Designing a minibinder against the molybdopterin synthase catalytic subunit

The starting design is a helical minibinder of 87 residues, set against the catalytic subunit of molybdopterin synthase from Pseudomonadota.

Target: MKEFNITPNIVSLQSISAMVENNGIGARSVFEGIVRNTNDGHEVKKLEYECYESLAIKEGDQILDEAIEKFDLIDAFCVHRVGTLEIGETAVIVVTTSGHRDQSFKGCRYIIDEVKVRVPIWKKEHYADGETEWLKGAG

Starting binder: MDIEELVIELLKPLKNSGEYPEFVELVRRYIKRGYDIDDIADYAVEHIFKVFEDKIKDYEYREELKKELYEYFKEELEALKEEVKQR

Modelled complex:
């Protein structure tokens, strides 16, 4: 199964779409990008994410295709949340499955690294002092 | 300041930034994938509005500014598309 998605809804590991049943799966890797209360020494109150959705979906789908081919993945899933997120909320989830663990680790790392560079997502950091700043990048 | 002058004032620091080569490379990738030039131009305009939010937020004619930036990027992207096509 392959799915790249953008959603305003709260995401969690339990909300992952149903995977295709496959007895060849021997490994699953999960990455969660979680909102922290600090960034580079600044106290962060909340994060706001926006994306250019049509291009985000197209490029995200391409990244998943690349990961599947490069690492022989069985499933590749990525969801990125948009809107205003509080401390401790999940901004992005990446899930990969494969026959063996090395493939899923490498695929999961590839997906999140490429999403951060290639997908048109911005985040606005809201600092404790009331300052805000838009930054390019997922997660 | 008129709209054309503001467009120039926004684009100059963008083009001189260390992040501009990365922005251009991303746009080249989108063109190579055959993504809609109208979507890429819209993305570029939105990027400018986010990066320069503080300079733009109080500008009275923001919608006219968006249109001028969009037309600027459309022309640049069509030229870049021709460059990519000849490779």
């Amino acid at each position: 199964m392959k799915e790249f998605n953008i959603t305003p809804n709260i995401v969690s590991l339990q909300s992952i779409s149903a995977m295709v049943e496959n007895n060849g799966i021997g490994a699953r890797s999960v990455f969660e990008g979680i909102v922290r209360n600090t960034n580079d020494g600044h106290e962060v109150k909340k994060l706001e994410y926006e994306c250019y959705e049509s291009l985000a979906i197209k490029e995200g789908d391409q990244i998943l295709d690349e990961a599947i081919e490069k690492f022989d993945l069985i499933d590749a899933f990525c969801v990125h949340r948009v809107g205003t997120l509080e401390i401790g909320e999940t901004a992005v989830i990446v899930v990969t499955t494969s026959g063996h663990r090395d493939q899923s680790f490498k695929g999961c790392r590839y997906i999140i690294d490429e999403v951060k560079v290639r997908v048109p997502i911005w985040k606005k950091e809201h600092y404790a002092d009331g300052e805000t700043e838009w930054l390019k990048g997922a997660g | 300041m008129d709209i054309e002058e503001l467009v120039i004032e926004l684009l100059k620091p963008l083009k001189n930034s260390g992040e501009y080569p990365e922005f251009v490379e991303l746009v080249r990738r989108y063109i190579k994938r055959g993504y809609d030039i109208d979507d890429i131009a819209d993305y570029a305009v939105e990027h400018i509005f986010k990066v320069f939010e503080d300079k733009i937020k109080d500008y009275e004619y923001r919608e006219e500014l968006k249109k001028e930036l969009y037309e600027y990027f459309k022309e640049e992207l069509e030229a870049l598309k021709e460059e990519v096509k000849q490779r």

The binder's second helix and the following loop lie against the target's helical residues L55, K58, E59, Q62, E66 and R118. Its third helix runs past target Y52, L55 and P120 to a strand surface bearing E50, W122, K124 and W134. All structures and binding effects here are computed, not measured. Replacements are in the binder, and each candidate is compared with its parent, the best design so far.

1. Q: Binder L26 rests against target R118, while H47 hydrogen-bonds to target W122 and touches K136. What does L26A/H47S do?

A: Predicted binding is weaker. A26 has no steady contact and S47 only grazes target W122. The shorter side chains probably cannot span the gap, and a new salt bridge from binder R33 to target E59 does not compensate.

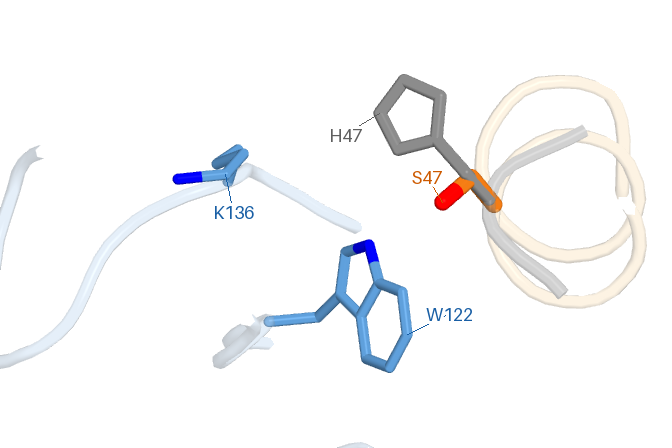
H47S beside target W122 and K136, with the old side chain gray, the new one orange and target residues blue. These views use one predicted model apiece and draw its polar contacts as dashes; the text counts only contacts that most of the models share.

2. Q: Binder D42 hydrogen-bonds to target Y52, and Y43 lies against target Y52, L55, P120 and W122. How does D42P/Y43E fare?

A: It is expected to reduce affinity sharply, and no reliable pose emerges. Proline may disrupt the third helix, while glutamate brings charge to a largely nonpolar patch.

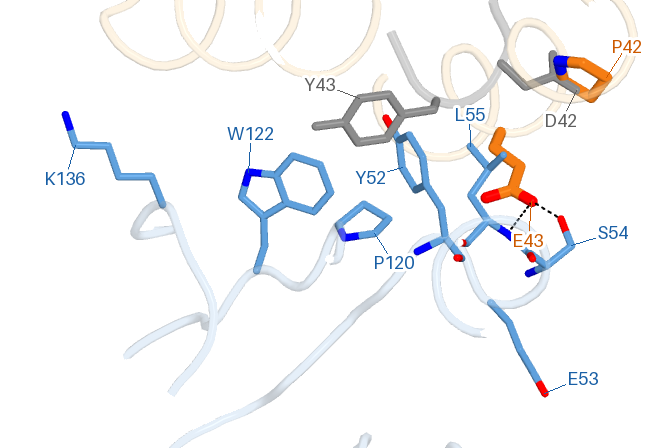
D42P/Y43E with target Y52, L55, P120 and W122.

3. Q: Binder L26 contacts target R118, D39 and D42 hydrogen-bond to target Y52, and I40 brushes target L55. What follows from L26K/D39E/I40F/D42E?

A: A large predicted loss, with no dependable placement of the binder. Lysine may be repelled by target R118, and the longer acids may fit poorly around target Y52, but the causes cannot be separated.

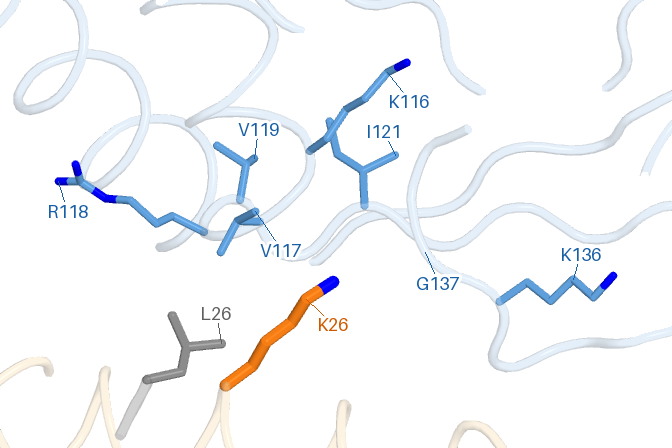
L26K near target V117, R118 and K136.

4. Q: Binder K50 lies along target W122 and W134 and pairs with target E50, while binder E53 pairs with target K124. What about K50S/E53F?

A: The modelled interface deteriorates greatly. S50 hydrogen-bonds to target E50 and, through backbone, to W134, but F53 finds no steady partner. Binder D39 also lets go of target Y52. Losing both salt bridges and lysine's packing probably contributes.

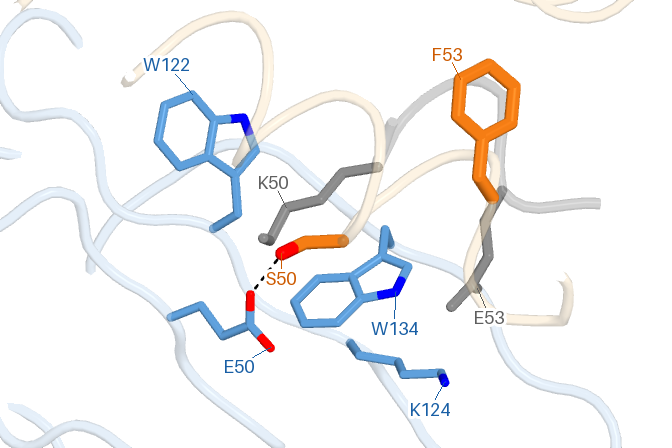
K50S/E53F with target E50, W122, K124 and W134.

5. Q: Binder R29 bridges to target E59 beside the like-charged R118, and K50 bridges to target E50. What happens with R29Y/K50Y?

A: The pair is predicted to weaken binding. Y29 hydrogen-bonds to target E59 and R118, and Y50 contacts target E50 and W134. Yet neither can form a salt bridge, and binder R33 loses target Q62 and E66, which may outweigh new packing elsewhere.

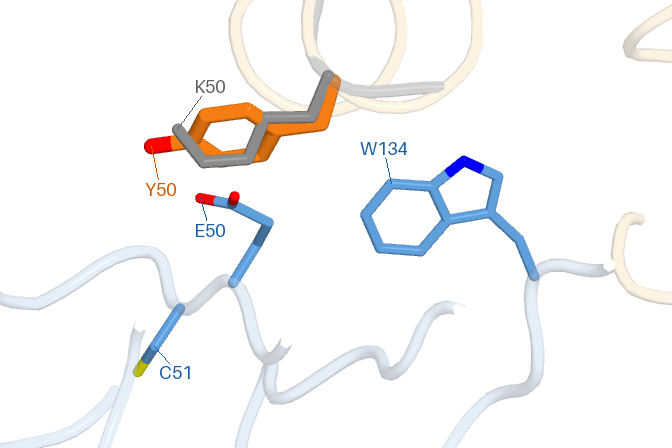
K50Y with target E50 and W134, the old binder overlaid on the new pose.

6. Q: Binder D2 has no steady target contact, while E46 touches target W122 near the like-charged E50. What does D2T/E46M bring?

A: Predicted binding is essentially unchanged, so the parent stays. T2 makes no contact, and M46 keeps target W122 without the charge repulsion. Binder Y43 loses its packing on target Y52, perhaps offsetting any benefit.

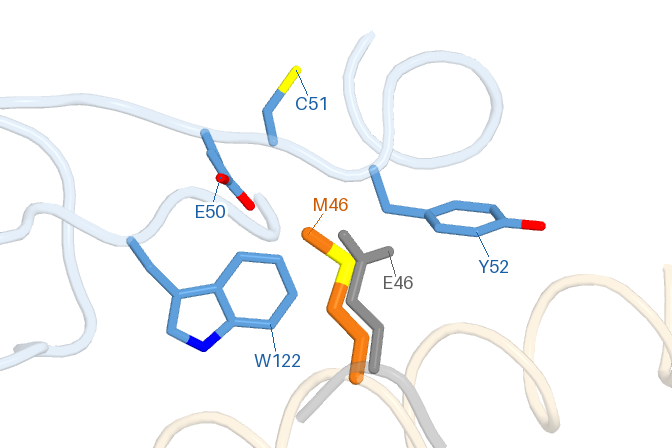
E46M near target E50, Y52 and W122.

7. Q: Binder Y30 contacts target L55, E59 and the R118 backbone, I40 skims target L55, Y43 covers the patch around target P120, and E53 pairs with target K124. How does Y30W/I40E/Y43F/E53P do?

A: It is expected to reduce affinity. F43 keeps tyrosine's partners and E40 still only skims target L55. W30 reaches target P120 but drops the backbone hydrogen bond, and P53 gives up the salt bridge and may strain the helix, making these two the likelier causes.

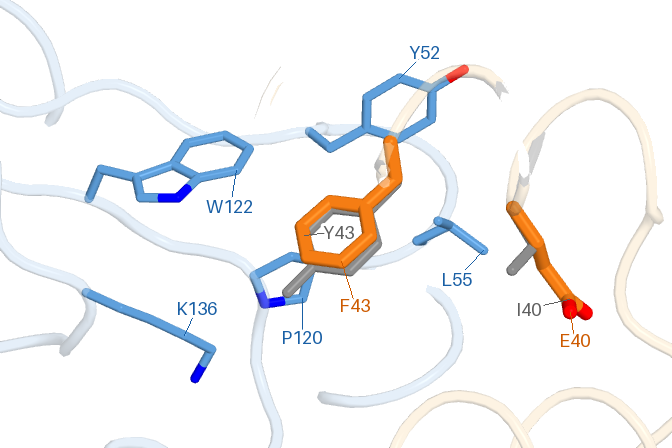
Y43F and I40E with target Y52, L55, P120 and W122.

8. Q: Binder Y35, in the loop, packs against target L55, K58 and E59 and hydrogen-bonds to the latter two. Y43 meets target L55, P120 and W122. What comes of Y35E/Y43Q?

A: Predicted binding is far weaker, and the binder cannot be placed with confidence. Flexible polar side chains probably cannot supply the broad packing surface of these rings.

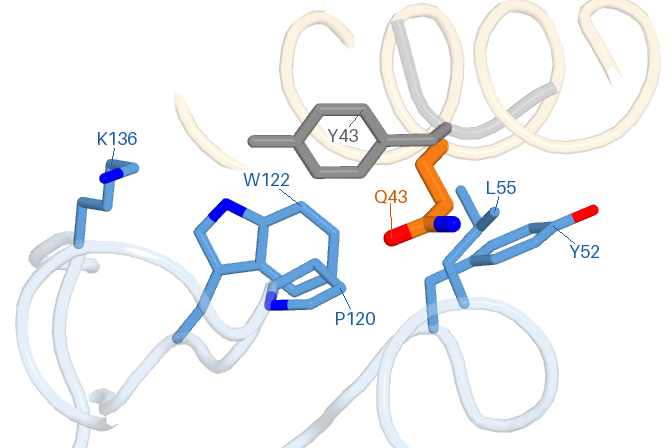
Y43Q with target Y52, L55, P120 and W122, the variant overlaid on the earlier pose.

9. Q: Binder L26 touches target R118, D39 hydrogen-bonds to target Y52, and K50 and E53 pair with target E50 and K124. What is the effect of L26F/D39E/K50M/E53P?

A: The modelled interface deteriorates. F26 adds contacts with target V117 and K136, and E39 trades its hydrogen bond for one to target S54 and a salt bridge to K58. M50 keeps lysine's packing, but the salt bridges at binder positions 50 and 53 vanish. That, or the helical proline, may outweigh the additions.

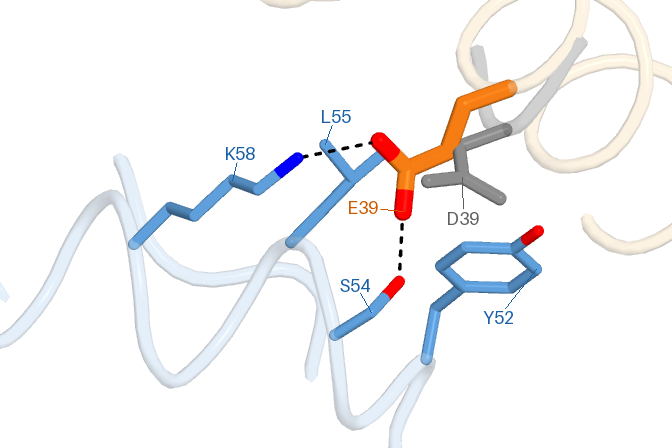
D39E with target Y52, S54, L55 and K58.

10. Q: Binder Y43 sits on target Y52, L55, P120 and W122, and E46 touches target W122 close to the acidic E50. What does Y43F/E46I do?

A: The pair is expected to enhance affinity and becomes the parent. F43 packs against target L55, P120, W122 and K136, while I46 contacts target Y52 and W122. A more nonpolar surface, free of the repulsion, probably suits this patch. Removing the charge was not enough in the E46M candidate, so shape or the pairing may matter.

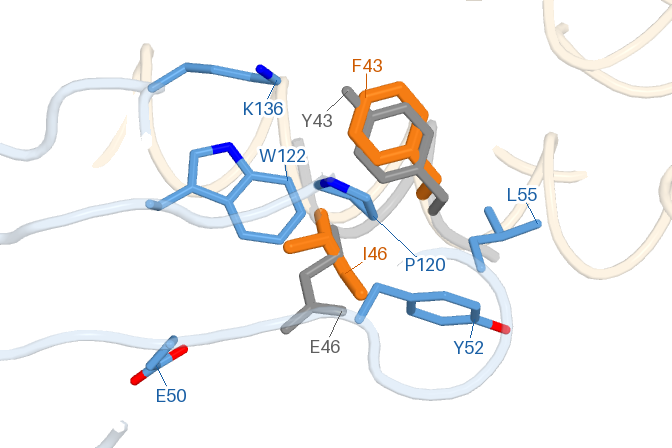
Y43F/E46I with target E50, Y52, L55, P120 and W122.

11. Q: Binder Y30 rests on target L55 and E59 and hydrogen-bonds to the R118 backbone, while H47 hydrogen-bonds to target W122. How does Y30K/H47D compare?

A: It is predicted to weaken binding severely, leaving no credible pose. Both rings give way to charged groups, which probably cannot reproduce their fit and hydrogen-bond geometry.

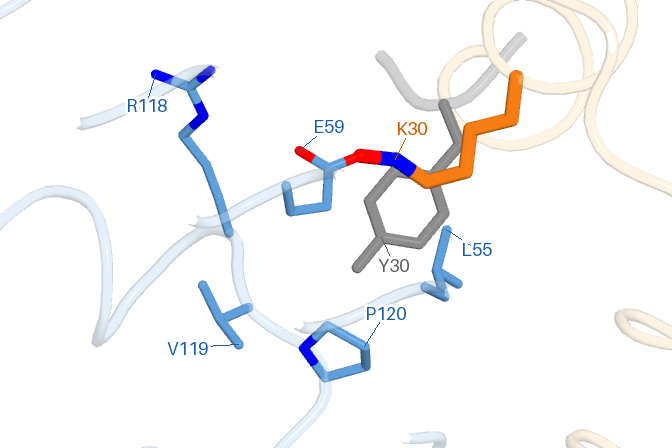
Y30K with target L55, E59, R118 and P120.

12. Q: Binder I37 and D38, in the third helix, have no steady target contacts. What does I37L/D38E change?

A: Predicted affinity stays about level, and the parent is kept. Neither new residue engages the target, and both preserve the old chemistry, which likely explains the result.

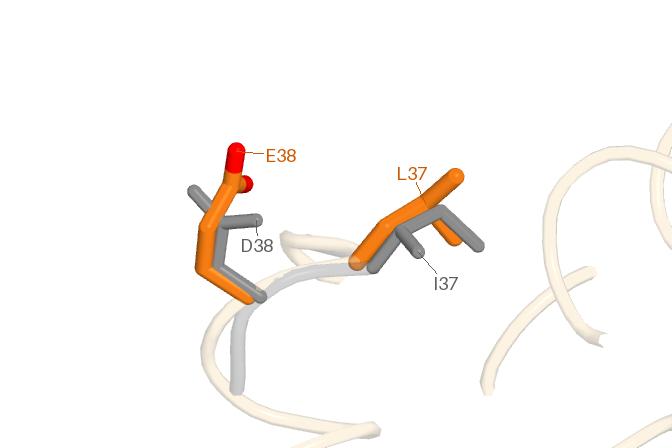
I37L/D38E, with no target residue close enough to draw.

13. Q: Binder L26 touches target R118, Y30 and Y35 contact target L55 and E59, and R33 meets target Q62 and pairs with E66. What about L26D/Y30V/R33F/Y35H?

A: The predicted loss is large, and no trustworthy pose is found. Removing both tyrosines, a leucine and a salt bridge probably strips away much of the grip on the target's helices.

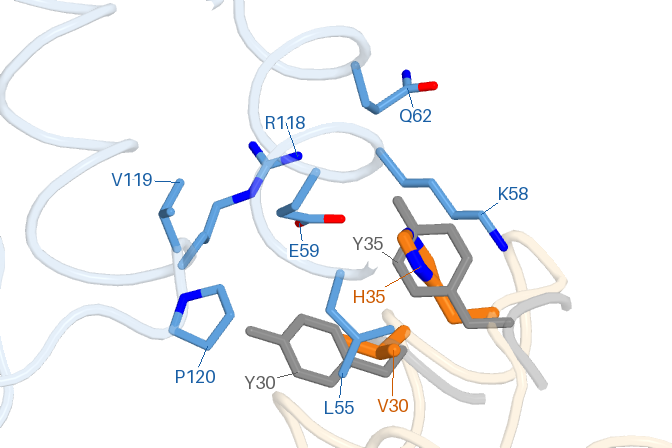
Y35H and Y30V with target L55, K58, E59 and R118, the variant overlaid on the earlier pose.

14. Q: In this parent, binder R29 lies against target R118, and F43 against target L55, P120, W122 and K136. What happens with R29Y/F43D?

A: Predicted binding is much weaker. The pose shifts, with Y29 still on target R118 but D43 now hydrogen-bonding to the backbone of target E53, S54 and L55. Binder R33 loses target Q62 and E66. Aspartate seems to seek polar partners instead of covering the nonpolar patch.

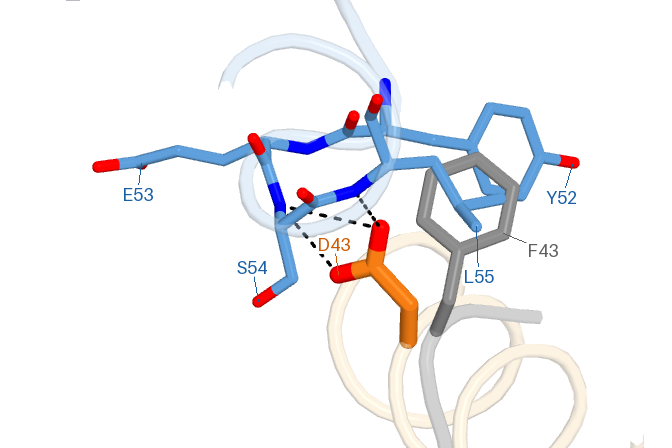
F43D with target Y52, E53, S54 and L55, the old binder overlaid on the new pose.

15. Q: Binder I40 brushes target L55, D42 hydrogen-bonds to target Y52, F43 covers the nonpolar patch, and E53 engages target K124 and W134. How does I40V/D42E/F43E/E53F fare?

A: The modelled interface deteriorates badly, without a convincing pose. An acid at binder position 43 is again a suspect, though losing E53's partners could also contribute.

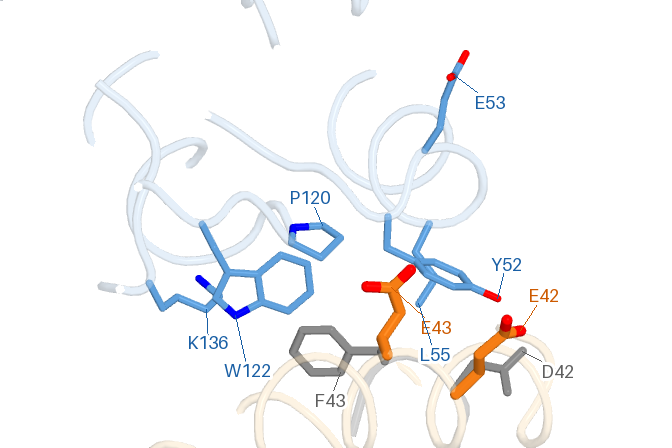
F43E and D42E with target Y52, L55, P120 and W122, the variant overlaid on the earlier pose.

16. Q: Binder G18 and Y61 lie in loops and have no steady target contacts. What follows from G18K/Y61F?

A: There is no clear predicted gain or loss, so the parent stays. Neither new residue engages the target. Some contacts lapse elsewhere, including binder E53's salt bridge with target K124, suggesting that this bridge alone is not decisive.

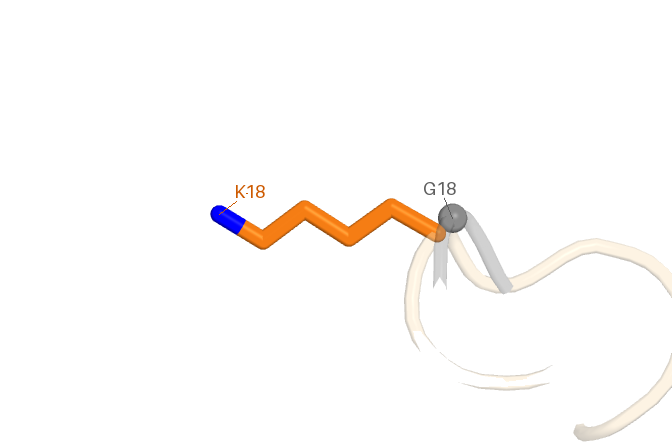
G18K, with no target residue near enough to show.

17. Q: Binder L26 contacts target R118, D39 and D42 hydrogen-bond to target Y52, and F43 packs against target L55, P120 and W122. What does L26Y/D39G/D42L/F43E do?

A: It is expected to reduce affinity greatly, and the binder's placement is uncertain. Neither glycine nor leucine has a side chain able to hydrogen-bond to target Y52, and charge again replaces the central ring. Any of these could be responsible.

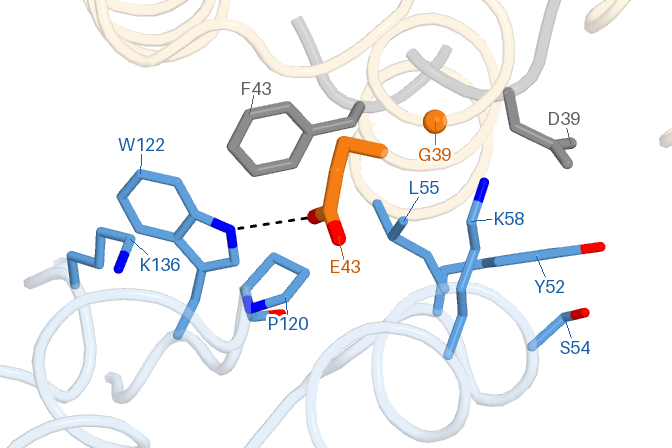
F43E and D39G with target Y52, L55, P120 and W122.

18. Q: Binder Y30 contacts target L55, E59 and the R118 backbone, while K50 pairs with target E50 and lies along W122 and W134. What comes of Y30S/K50I?

A: A steep predicted loss, with no reliable pose. Serine lacks tyrosine's reach and isoleucine lacks lysine's charge, so both ends of the interface probably suffer.

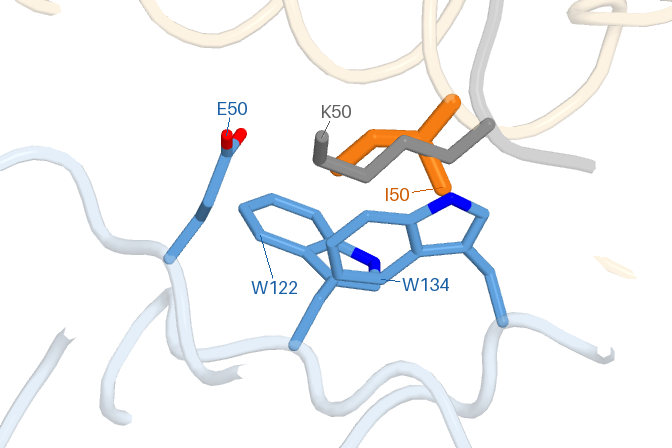
K50I with target E50, W122 and W134.

19. Q: Binder I31 in the second helix, V51 and D54 in the third, and E68 in the fourth all lack steady target contacts. How does I31V/V51M/D54K/E68I do?

A: The modelled interface improves, and this candidate is carried forward. M51 reaches target W134, K54 lightly touches target E131 and T132, and V31 and I68 make no contact. Binder R29 regains its salt bridge with target E59, while F43 loses target K136. Methionine's longer reach is a plausible contributor, though no replacement is tested alone.

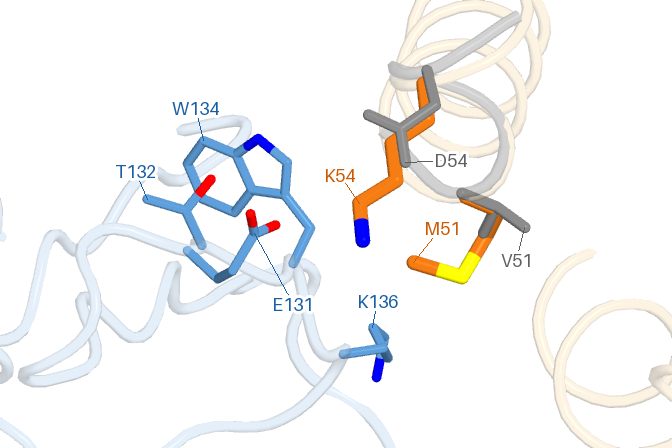
V51M and D54K with target E131, T132 and W134.

The best design overall carries I31V/Y43F/E46I/V51M/D54K/E68I. Its interface is modelled with confidence, and its predicted binding is stronger than the starting design's.

Final binder: MDIEELVIELLKPLKNSGEYPEFVELVRRYVKRGYDIDDIADFAVIHIFKMFEKKIKDYEYREELKKILYEYFKEELEALKEEVKQR

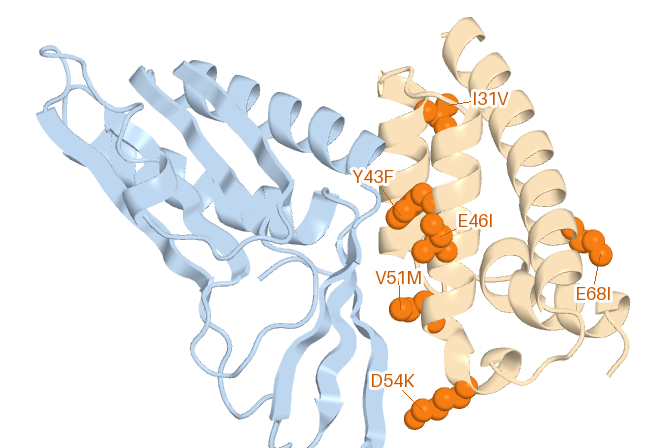
The final complex, with the target pale blue, the binder pale orange and side chains that differ from the start as orange spheres.

What does this target want from a binder? Since every candidate combines replacements, the lessons for single positions are inferences. The predictions favor a nonpolar center, with an aromatic ring at binder position 43 over target L55, P120 and W122, and isoleucine at 46 against target Y52 and W122. Methionine at 51 extends this packing to target W134.

Along the target's helices, they favor binder tyrosines at 30 and 35, which both pack and hydrogen-bond, leucine at 26 against target R118, and arginines at 29 and 33 facing target E59 and E66. Around the center, they favor keeping binder D39 and D42 at target Y52, H47 at target W122, K50 at target E50, and E53 near target K124 and W134.

The predictions argue against acids or glutamine at binder position 43, proline in the third helix, replacing either tyrosine, and removing the charge at 50. New contacts, even from larger rings, bring no predicted gain in candidates that also give up these features.